Shaping a nanobody to fit a bacterial SH3 domain-containing protein

The site on this bacterial SH3 domain-containing protein mixes aromatic rings and prolines with loops bearing glutamates, lysines and glycines. A binder must cover the greasy surfaces while giving partners to the polar groups it shields from water. All structures and binding outcomes here come from computation, not measurement.

Target sequence: MKLVVTERHLGEGIFPVFSAGSKVTELNPCKKYKNWTAGTIDGYPTYLPLDYLNKDILTRDYNPTELVASENSIVELLEVVYEWALVKNQDGSIGWLPFEILKSLDFT

Starting nanobody: QVQLVESGGGLVQAGGSLRLACIASGRNVRYYAMAWFRQAPGKEREFVAAISWISGRTYYGESVKGRFTISRDNAKNTVYLQMNRLKPEDTAVYFCAARPPFFYRDFDEDIVAFWGQGTQVTVSS

The two are predicted to dock like this:
Amino acid sequence: MKLVVTERHLGEGIFPVFSAGSKVTELNPCKKYKNWTAGTIDGYPTYLPLDYLNKDILTRDYNPTELVASENSIVELLEVVYEWALVKNQDGSIGWLPFEILKSLDFT
Amino acid sequence: QVQLVESGGGLVQAGGSLRLACIASGRNVRYYAMAWFRQAPGKEREFVAAISWISGRTYYGESVKGRFTISRDNAKNTVYLQMNRLKPEDTAVYFCAARPPFFYRDFDEDIVAFWGQGTQVTVSS
């Protein structure tokens, strides 16, 4: 499914890909986003969805890098995780965008 | 665990200036986005300023924009808040805050991971 980015997004920096099986330390559930938790993976503090955890172990590869995206750019939806979408841009870059800044190309 | 210690608060006349400092200690403190919040007596805690992790982009609450400046010295693990043209309504306890770098431009206090104990700023008329 292709979506249109409705506002510019710059993200919070670049992370490596963290491997499934990695231990997550300093877990602290997010008060605002109850299905997300703060945690440190390989020394990098980040947030991750609870769906990606079993206790304190990552259950899949995870890269928390948010996509840098221009307004009106087109992205391919890969996964929706609560309030966020994992997307792929036309250059093949993969990253996270808030779902609220995405709209369907499926218009009339 | 990250620990945050604020300093530089005090009593100042309206129109004056103060510079707050927040020293961060702990593992990987340089990888956190940093912010200042404040709480006046009888009011809810409000966002004051933030500085992003890598880009160094700065963000300000509407009531302080143009008067306050946040800056960061990663070599000293210190974040500063330069407060100019202070008004009595700036009187509050000022809190240093650290959060993991995710949720671009979200300044809600409920995504803060670590808080300092706060430093009192009192602006007399």
């Amino acid at each position: 499914m292709k979506l249109v980015v409705t506002e510019r997004h710059l993200g919070e920096g670049i992370f490596p890909v963290f491997s499934a099986g990695s231990k997550v330390t300093e877990l602290n559930p997010c008060k605002k986003y109850k299905n997300w938790t703060a945690g440190t993976i390989d020394g990098y503090p980040t947030y991750l969805p609870l769906d990606y955890l079993n206790k304190d172990i990552l259950t899949r590869d995870y890269n928390p890098t948010e996509l840098v995206a221009s307004e009106n750019s087109i992205v391919e939806l890969l996964e929706v995780v609560y309030e966020w979408a994992l997307v792929k841009n036309q250059d093949g870059s993969i990253g996270w965008l808030p779902f609220e800044i995405l709209k369907s190309l499926d218009f009339t | 665990q990250v620990q945050l210690v604020e300093s530089g608060g005090g009593l100042v006349q309206a129109g004056g200036s103060l510079r707050l400092a927040c020293i961060a200690s702990g593992r990987n403190v340089r990888y956190y986005a940093m912010a200042w919040f404040r709480q006046a007596p009888g009011k809810e805690r409000e966002f004051v300023a933030a500085i992003s992790w890598i880009s160094g982009r700065t963000y300000y609450g509407e009531s302080v924009k143009g008067r306050f400046t946040i800056s960061r010295d990663n070599a000293k693990n210190t974040v500063y808040l330069q407060m100019n043209r202070l008004k009595p309504e700036d009187t509050a306890v000022y809190f240093c805050a650290a959060r993991p770098p995710f949720f671009y431009r979200d300044f809600d206090e409920d995504i803060v991971a670590f808080w300092g104990q706060g430093t009192q700023v009192t602006v007399s008329s």

Numbering is sequential along each chain. Each variant is compared with the parent, the best design so far, and every substitution is in the binder.

We begin in CDR3 with Pro101 to Gly and Asp110 to Glu. Pro101 rests on target Phe15 and Pro45, while Asp110 pairs backbones with target Lys31. Set against the parent, the variant shows inferior predicted binding. Gly101 hydrogen-bonds to target Thr46, but the proline's packing and the Lys31 bond disappear, and either loss could be responsible.

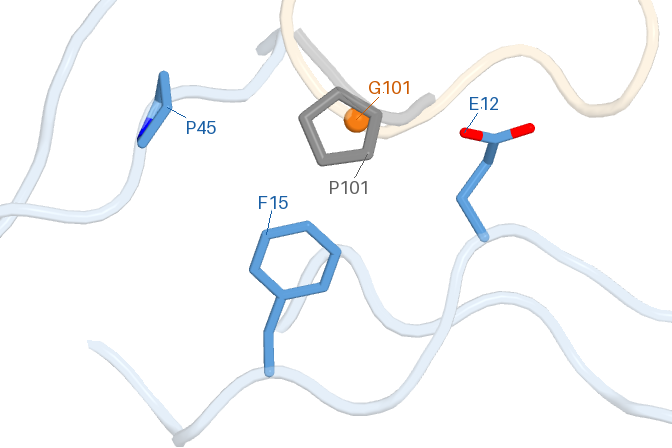
Pro101 to Gly, with the old side chain gray, the new residue orange, and target Glu12, Phe15 and Pro45 blue. These views use one predicted model apiece and draw its polar contacts as dashes; only those that persist from model to model count as bonds in the text.

Next come Tyr31 to Met, Tyr32 to Pro and Asp108 to Leu. Both CDR1 tyrosines touch target Pro45, and Asp108 forms a salt bridge with target Lys32. If you make these substitutions, predicted binding goes down sharply. No reliable complex emerges; proline may distort CDR1, and leucine cannot pair with a charge.

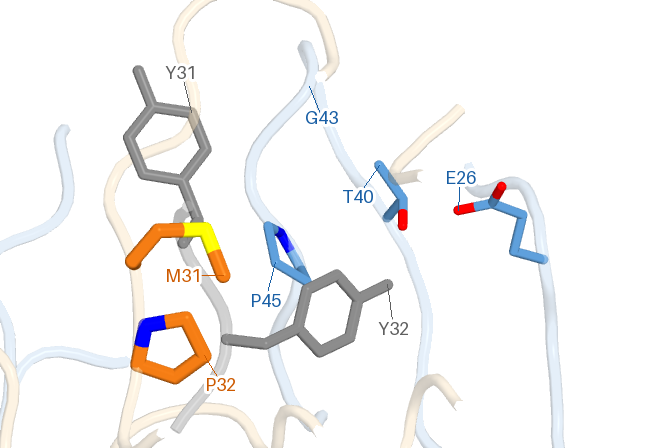
Tyr32 to Pro and Tyr31 to Met, near target Gly43 and Pro45.

Tyr32 to Phe, Ile54 to Thr and Ile111 to Phe involve all three CDRs. Tyr32 meets target Pro45, Ile54 grazes target Gly13 and Ile14, and Ile111 lies against target Cys30, Lys32 and Tyr33. The substitutions reduce predicted affinity. Packing is retained, and Phe111 adds some against target Tyr47, so the contacts do not explain the decline.

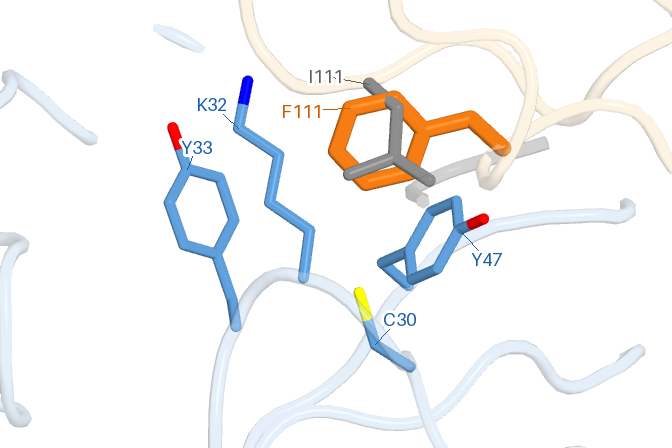
Ile111 to Phe, with target Cys30, Lys32, Tyr33 and Tyr47.

Consider Phe102 to His and Tyr104 to Arg. Phe102 sits among target Trp36, Tyr47, Pro64, Glu66, Trp84 and Trp96, while Tyr104 covers target His9 through Gly11. Note that this pair greatly weakens predicted affinity. The binder cannot be placed with confidence. Polar histidine plausibly suits the aromatic pocket poorly, though arginine may contribute.

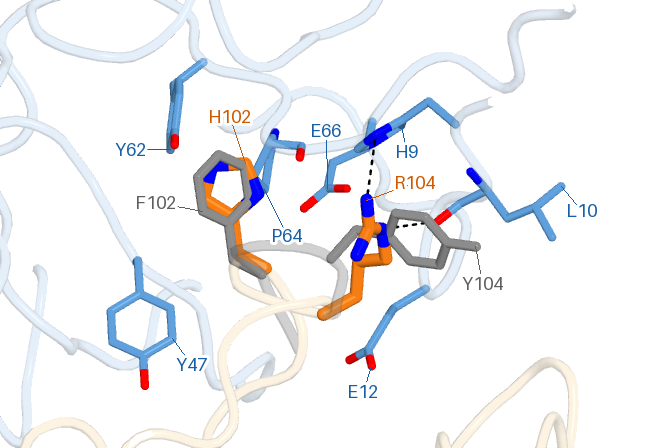
Phe102 to His and Tyr104 to Arg, near target His9, Leu10, Tyr47 and Glu66.

Tyr32 to Leu and Arg57 to His replace residues touching target Pro45 and Leu10, respectively. They leave the nanobody a weaker predicted binder. Leu32 keeps its contact, but His57 scarcely reaches Leu10, and binder Trp53 leaves target Phe15. These losses may outweigh a new salt bridge from binder Arg99 to target Glu12.

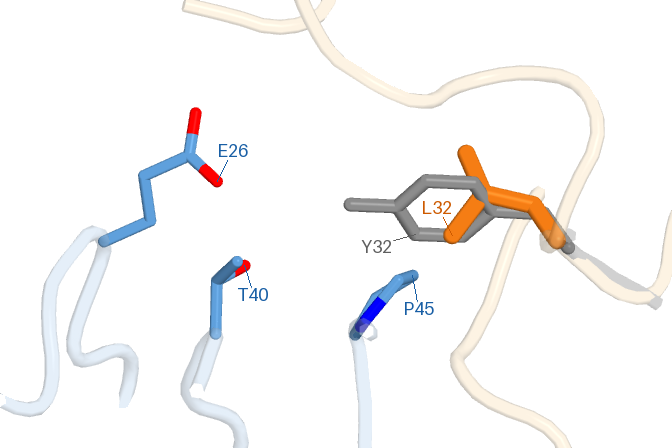
Tyr32 to Leu, with target Glu26, Thr40 and Pro45.

Back in CDR3, take Tyr104 to Arg, Asp106 to Asn and Asp108 to Trp. The tyrosine lies along target His9 through Gly11, and both aspartates pair with target Lys32. With these substitutions, computed affinity falls steeply. The binding geometry is uncertain, but removing both charged partners of that lysine is one likely cost.

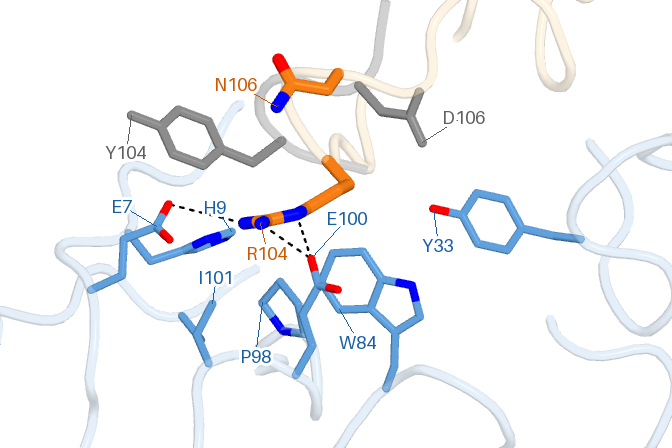
Tyr104 to Arg and Asp106 to Asn, near target Glu7, His9, Tyr33 and Trp84.

Another variant combines Phe103 to Trp, Asp108 to Ser and Asp110 to Glu. Phe103 nestles among target Tyr33, Trp36, Tyr47 and Trp84, and the aspartates engage target Lys31 and Lys32. Compared with the parent, its predicted binding is far inferior. Trp103 keeps those aromatic neighbors, but Ser108 trades a salt bridge for a hydrogen bond, and Glu110 lacks the Lys31 backbone bond. Weaker polar anchoring or crowding by tryptophan could explain this.

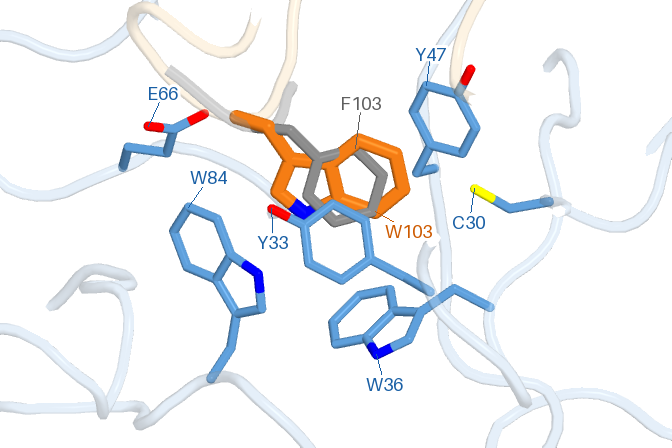
Phe103 to Trp, among target Tyr33, Trp36, Tyr47 and Trp84.

Now take Ala33 to Ile in CDR1 and Ser52 to Gly in CDR2. Ala33 makes no consistent contact, and Ser52 only brushes target Glu12. If you make both, predicted binding goes up. Ile33 packs against Glu12, which also gains a hydrogen bond from binder Tyr59, and binder Arg105 pairs with target Glu7. Isoleucine may fill a gap while glycine makes room. This variant becomes the parent.

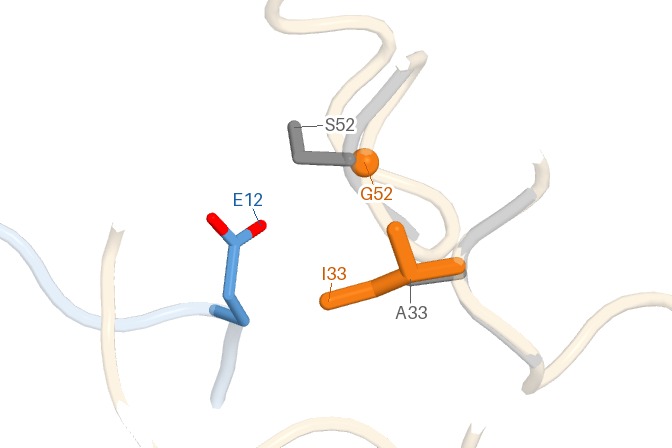
Ala33 to Ile and Ser52 to Gly, beside target Glu12.

Trp53 to Arg, Arg57 to Asn and Ile111 to Leu follow. In this parent Trp53 has no stable contact, Arg57 forms a salt bridge with target Glu12, and Ile111 touches target Cys30, Lys32 and Tyr33. The substitutions leave the nanobody a stronger predicted binder. Arg53 hydrogen-bonds to Glu12 and lies against target Phe15, Asn57 largely withdraws, and Leu111 meets target Tyr33 and Tyr47. Engaging position 53 may more than repay the lost contacts. All three are carried forward.

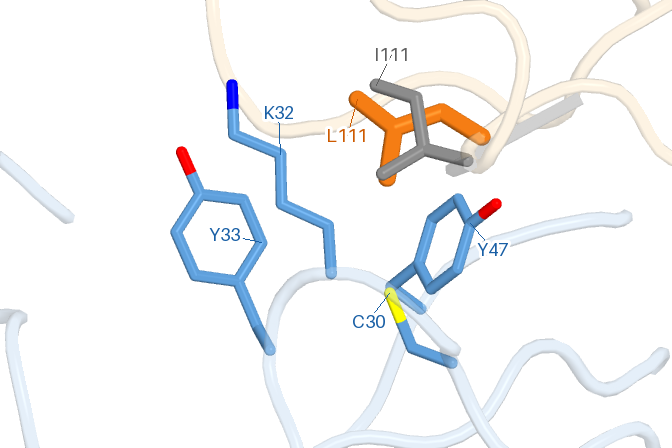
Ile111 to Leu, with target Cys30, Lys32, Tyr33 and Tyr47.

Next are Pro100 to Gln, Phe102 to Tyr and Leu111 to Arg. Pro100 spans target Pro45 through Tyr47, Phe102 fills the aromatic pocket, and Leu111 also touches Tyr47. With this trio, predicted affinity falls a long way. No dependable arrangement is found, perhaps because three nonpolar contacts around one target ring turn more polar together.

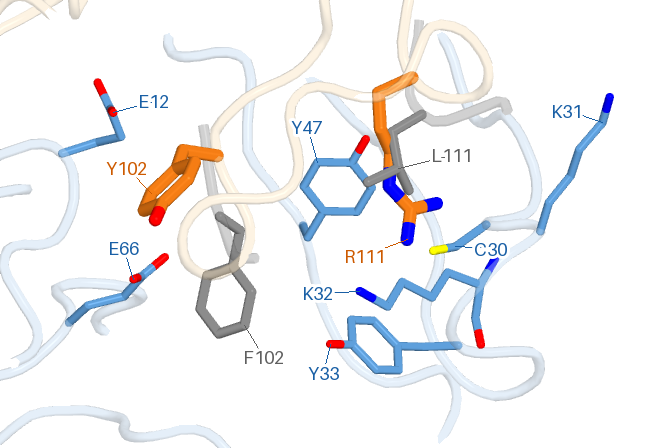
Phe102 to Tyr and Leu111 to Arg, near target Lys32, Tyr33, Tyr47 and Glu66.

Pro101 to Ala and Phe103 to Gln remove two rings. The proline touches target Glu12, Phe15 and Pro45, and the phenylalanine sits in its aromatic cluster. Beside the parent, this variant's computed binding is far inferior. Ala101 retains only Glu12, and Gln103 loses target Trp36 and Tyr47. An amide is probably a poor replacement for that ring.

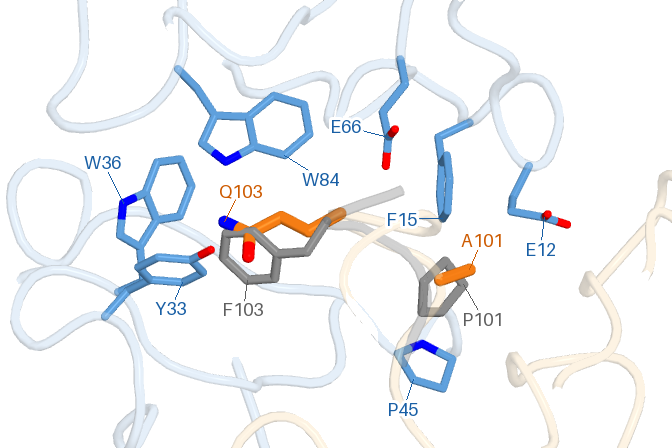
Phe103 to Gln and Pro101 to Ala, with target Phe15, Trp36, Pro45 and Trp84.

Consider Arg53 to Trp, Ser55 to Tyr and Asp106 to Met. Arg53 holds target Glu12 and Phe15, Ser55 skims Glu12, and Asp106 bonds to target Lys32 and Tyr33. Make these substitutions and predicted binding goes down. Trp53 misses Phe15, Tyr55 makes little contact, and Met106 merely leans on Tyr33. The lost salt bridge and hydrogen bonds probably matter.

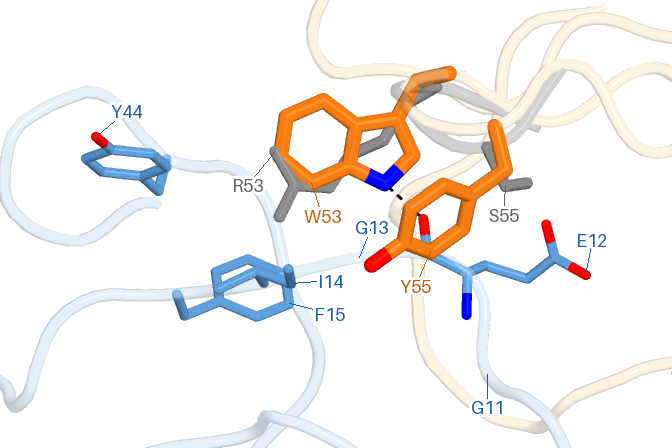
Arg53 to Trp and Ser55 to Tyr, along target Gly11 through Phe15.

Arg53 to Tyr, Ile54 to Lys and Tyr104 to Leu surround one target loop. Arg53 grips target Glu12, Ile54 grazes it, and Tyr104 covers target His9 and Leu10. The substitutions reduce modelled affinity. Lys54 and Leu104 both pack against Glu12, but Tyr53 keeps only a backbone bond and binder Ile33 loses its contact. The new packing apparently fails to compensate.

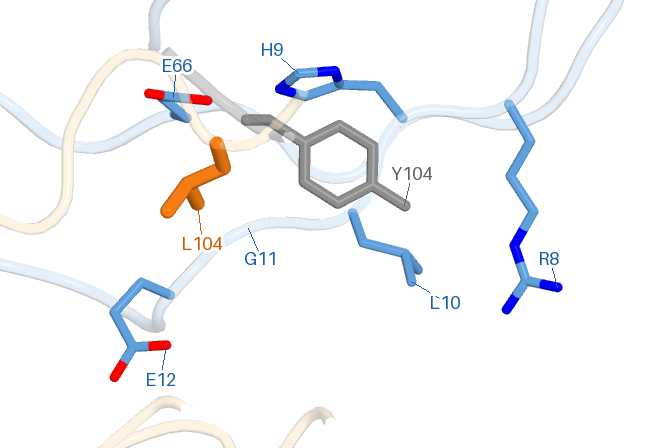
Tyr104 to Leu, near target His9 through Glu12 and Glu66.

Ile33 to Phe and Phe103 to Gln alter residues touching target Glu12 and the aromatic cluster, respectively. Note that they greatly weaken predicted affinity. Phe33 still meets Glu12, but Gln103 packs only against target Trp84, and binder Phe102 loses part of its pocket. This again suggests that position 103 needs its ring, although neither glutamine variant isolates the effect.

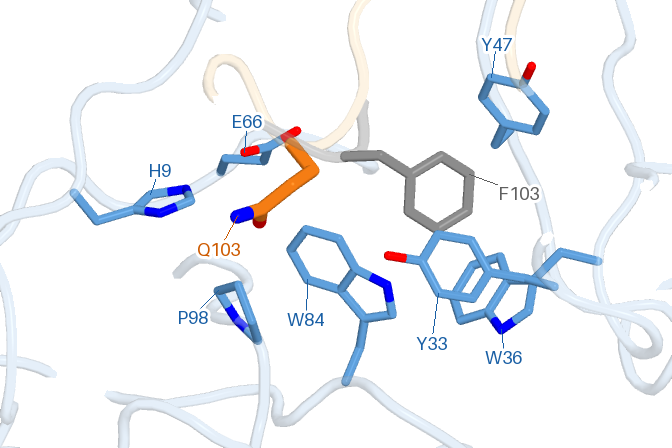
Phe103 to Gln, among target Tyr33, Trp36, Tyr47 and Trp84.

Now take Tyr31 to Asn, Pro101 to Gly and Tyr104 to Ser. Tyr31 and Pro101 both touch target Pro45, and Tyr104 rests on target His9 and Leu10. The substitutions leave the nanobody a stronger predicted binder. Asn31 hydrogen-bonds to the backbone of target Gly43, Gly101 pairs backbones with target Pro45 and Tyr47, and Ser104 adds a hydrogen bond to target Glu66. Glycine offers a backbone NH that proline lacks, but it also appeared in an earlier, weaker variant, so any benefit probably depends on its surroundings. This variant becomes the parent.

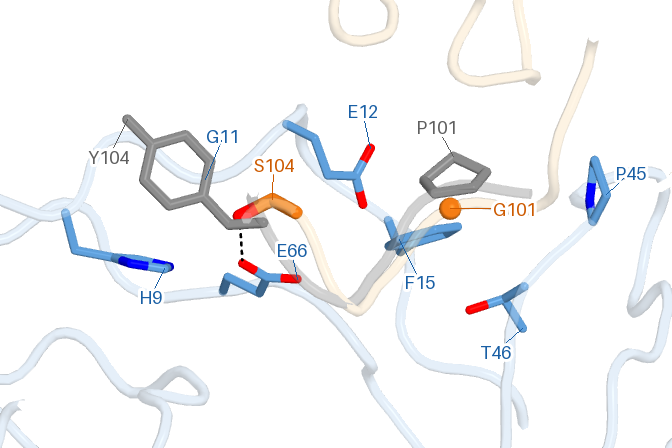
Tyr104 to Ser and Pro101 to Gly, with target Glu12, Pro45, Thr46 and Glu66.

Tyr32 to Met, Ser55 to His and Phe102 to Tyr come next. Tyr32 touches target Pro45, Ser55 brushes target Glu12 and Gly13, and Phe102 occupies the aromatic pocket. With these, predicted affinity falls. Met32 and Tyr102 keep the same partners, while His55 disengages and binder Asn31 loses Pro45. The contacts explain little, though burying a hydroxyl at 102 may be costly.

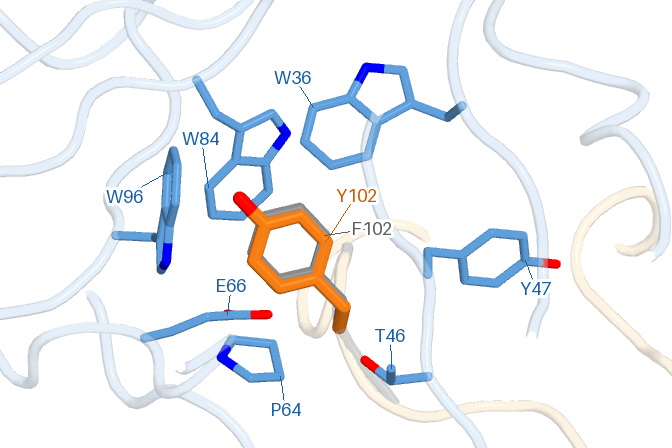
Phe102 to Tyr, among target Trp36, Tyr47, Trp84 and Trp96.

The best design therefore carries Tyr31 to Asn, Ala33 to Ile, Ser52 to Gly, Trp53 to Arg, Arg57 to Asn, Pro101 to Gly, Tyr104 to Ser and Ile111 to Leu. Its interface is confidently modelled, and its predicted binding is far better than the starting nanobody's.

Final sequence: QVQLVESGGGLVQAGGSLRLACIASGRNVRNYIMAWFRQAPGKEREFVAAIGRISGNTYYGESVKGRFTISRDNAKNTVYLQMNRLKPEDTAVYFCAARPGFFSRDFDEDLVAFWGQGTQVTVSS

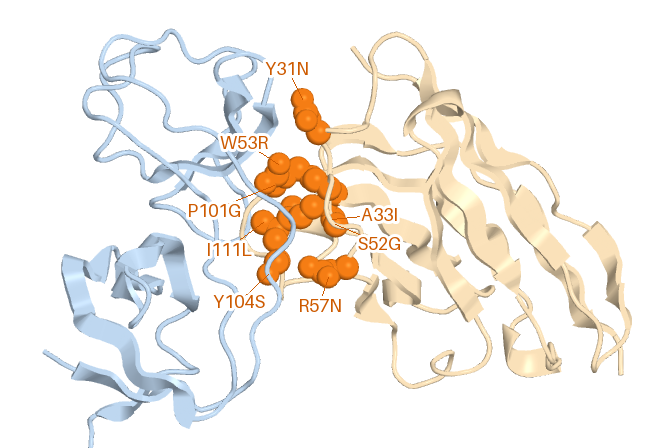
The final complex, with the target pale blue, the binder pale orange and the changed side chains as orange spheres.

The predictions favor a nonpolar CDR3 core: phenylalanines at binder positions 102 and 103 among the target's aromatic rings, with Pro100 and an aliphatic residue at 111 against target Tyr47. They also favor aspartates at 106 and 108 facing target Lys32. Around that core, the preferred binder sets Ile33 and Arg53 against target Glu12 and uses small residues at 31, 101 and 104 to make hydrogen bonds. Because substitutions came in groups, these are preferences for combinations. The predictions discourage polar replacements in the aromatic core, removal of the lysine's acidic partners, and added bulk that sacrifices hydrogen bonds.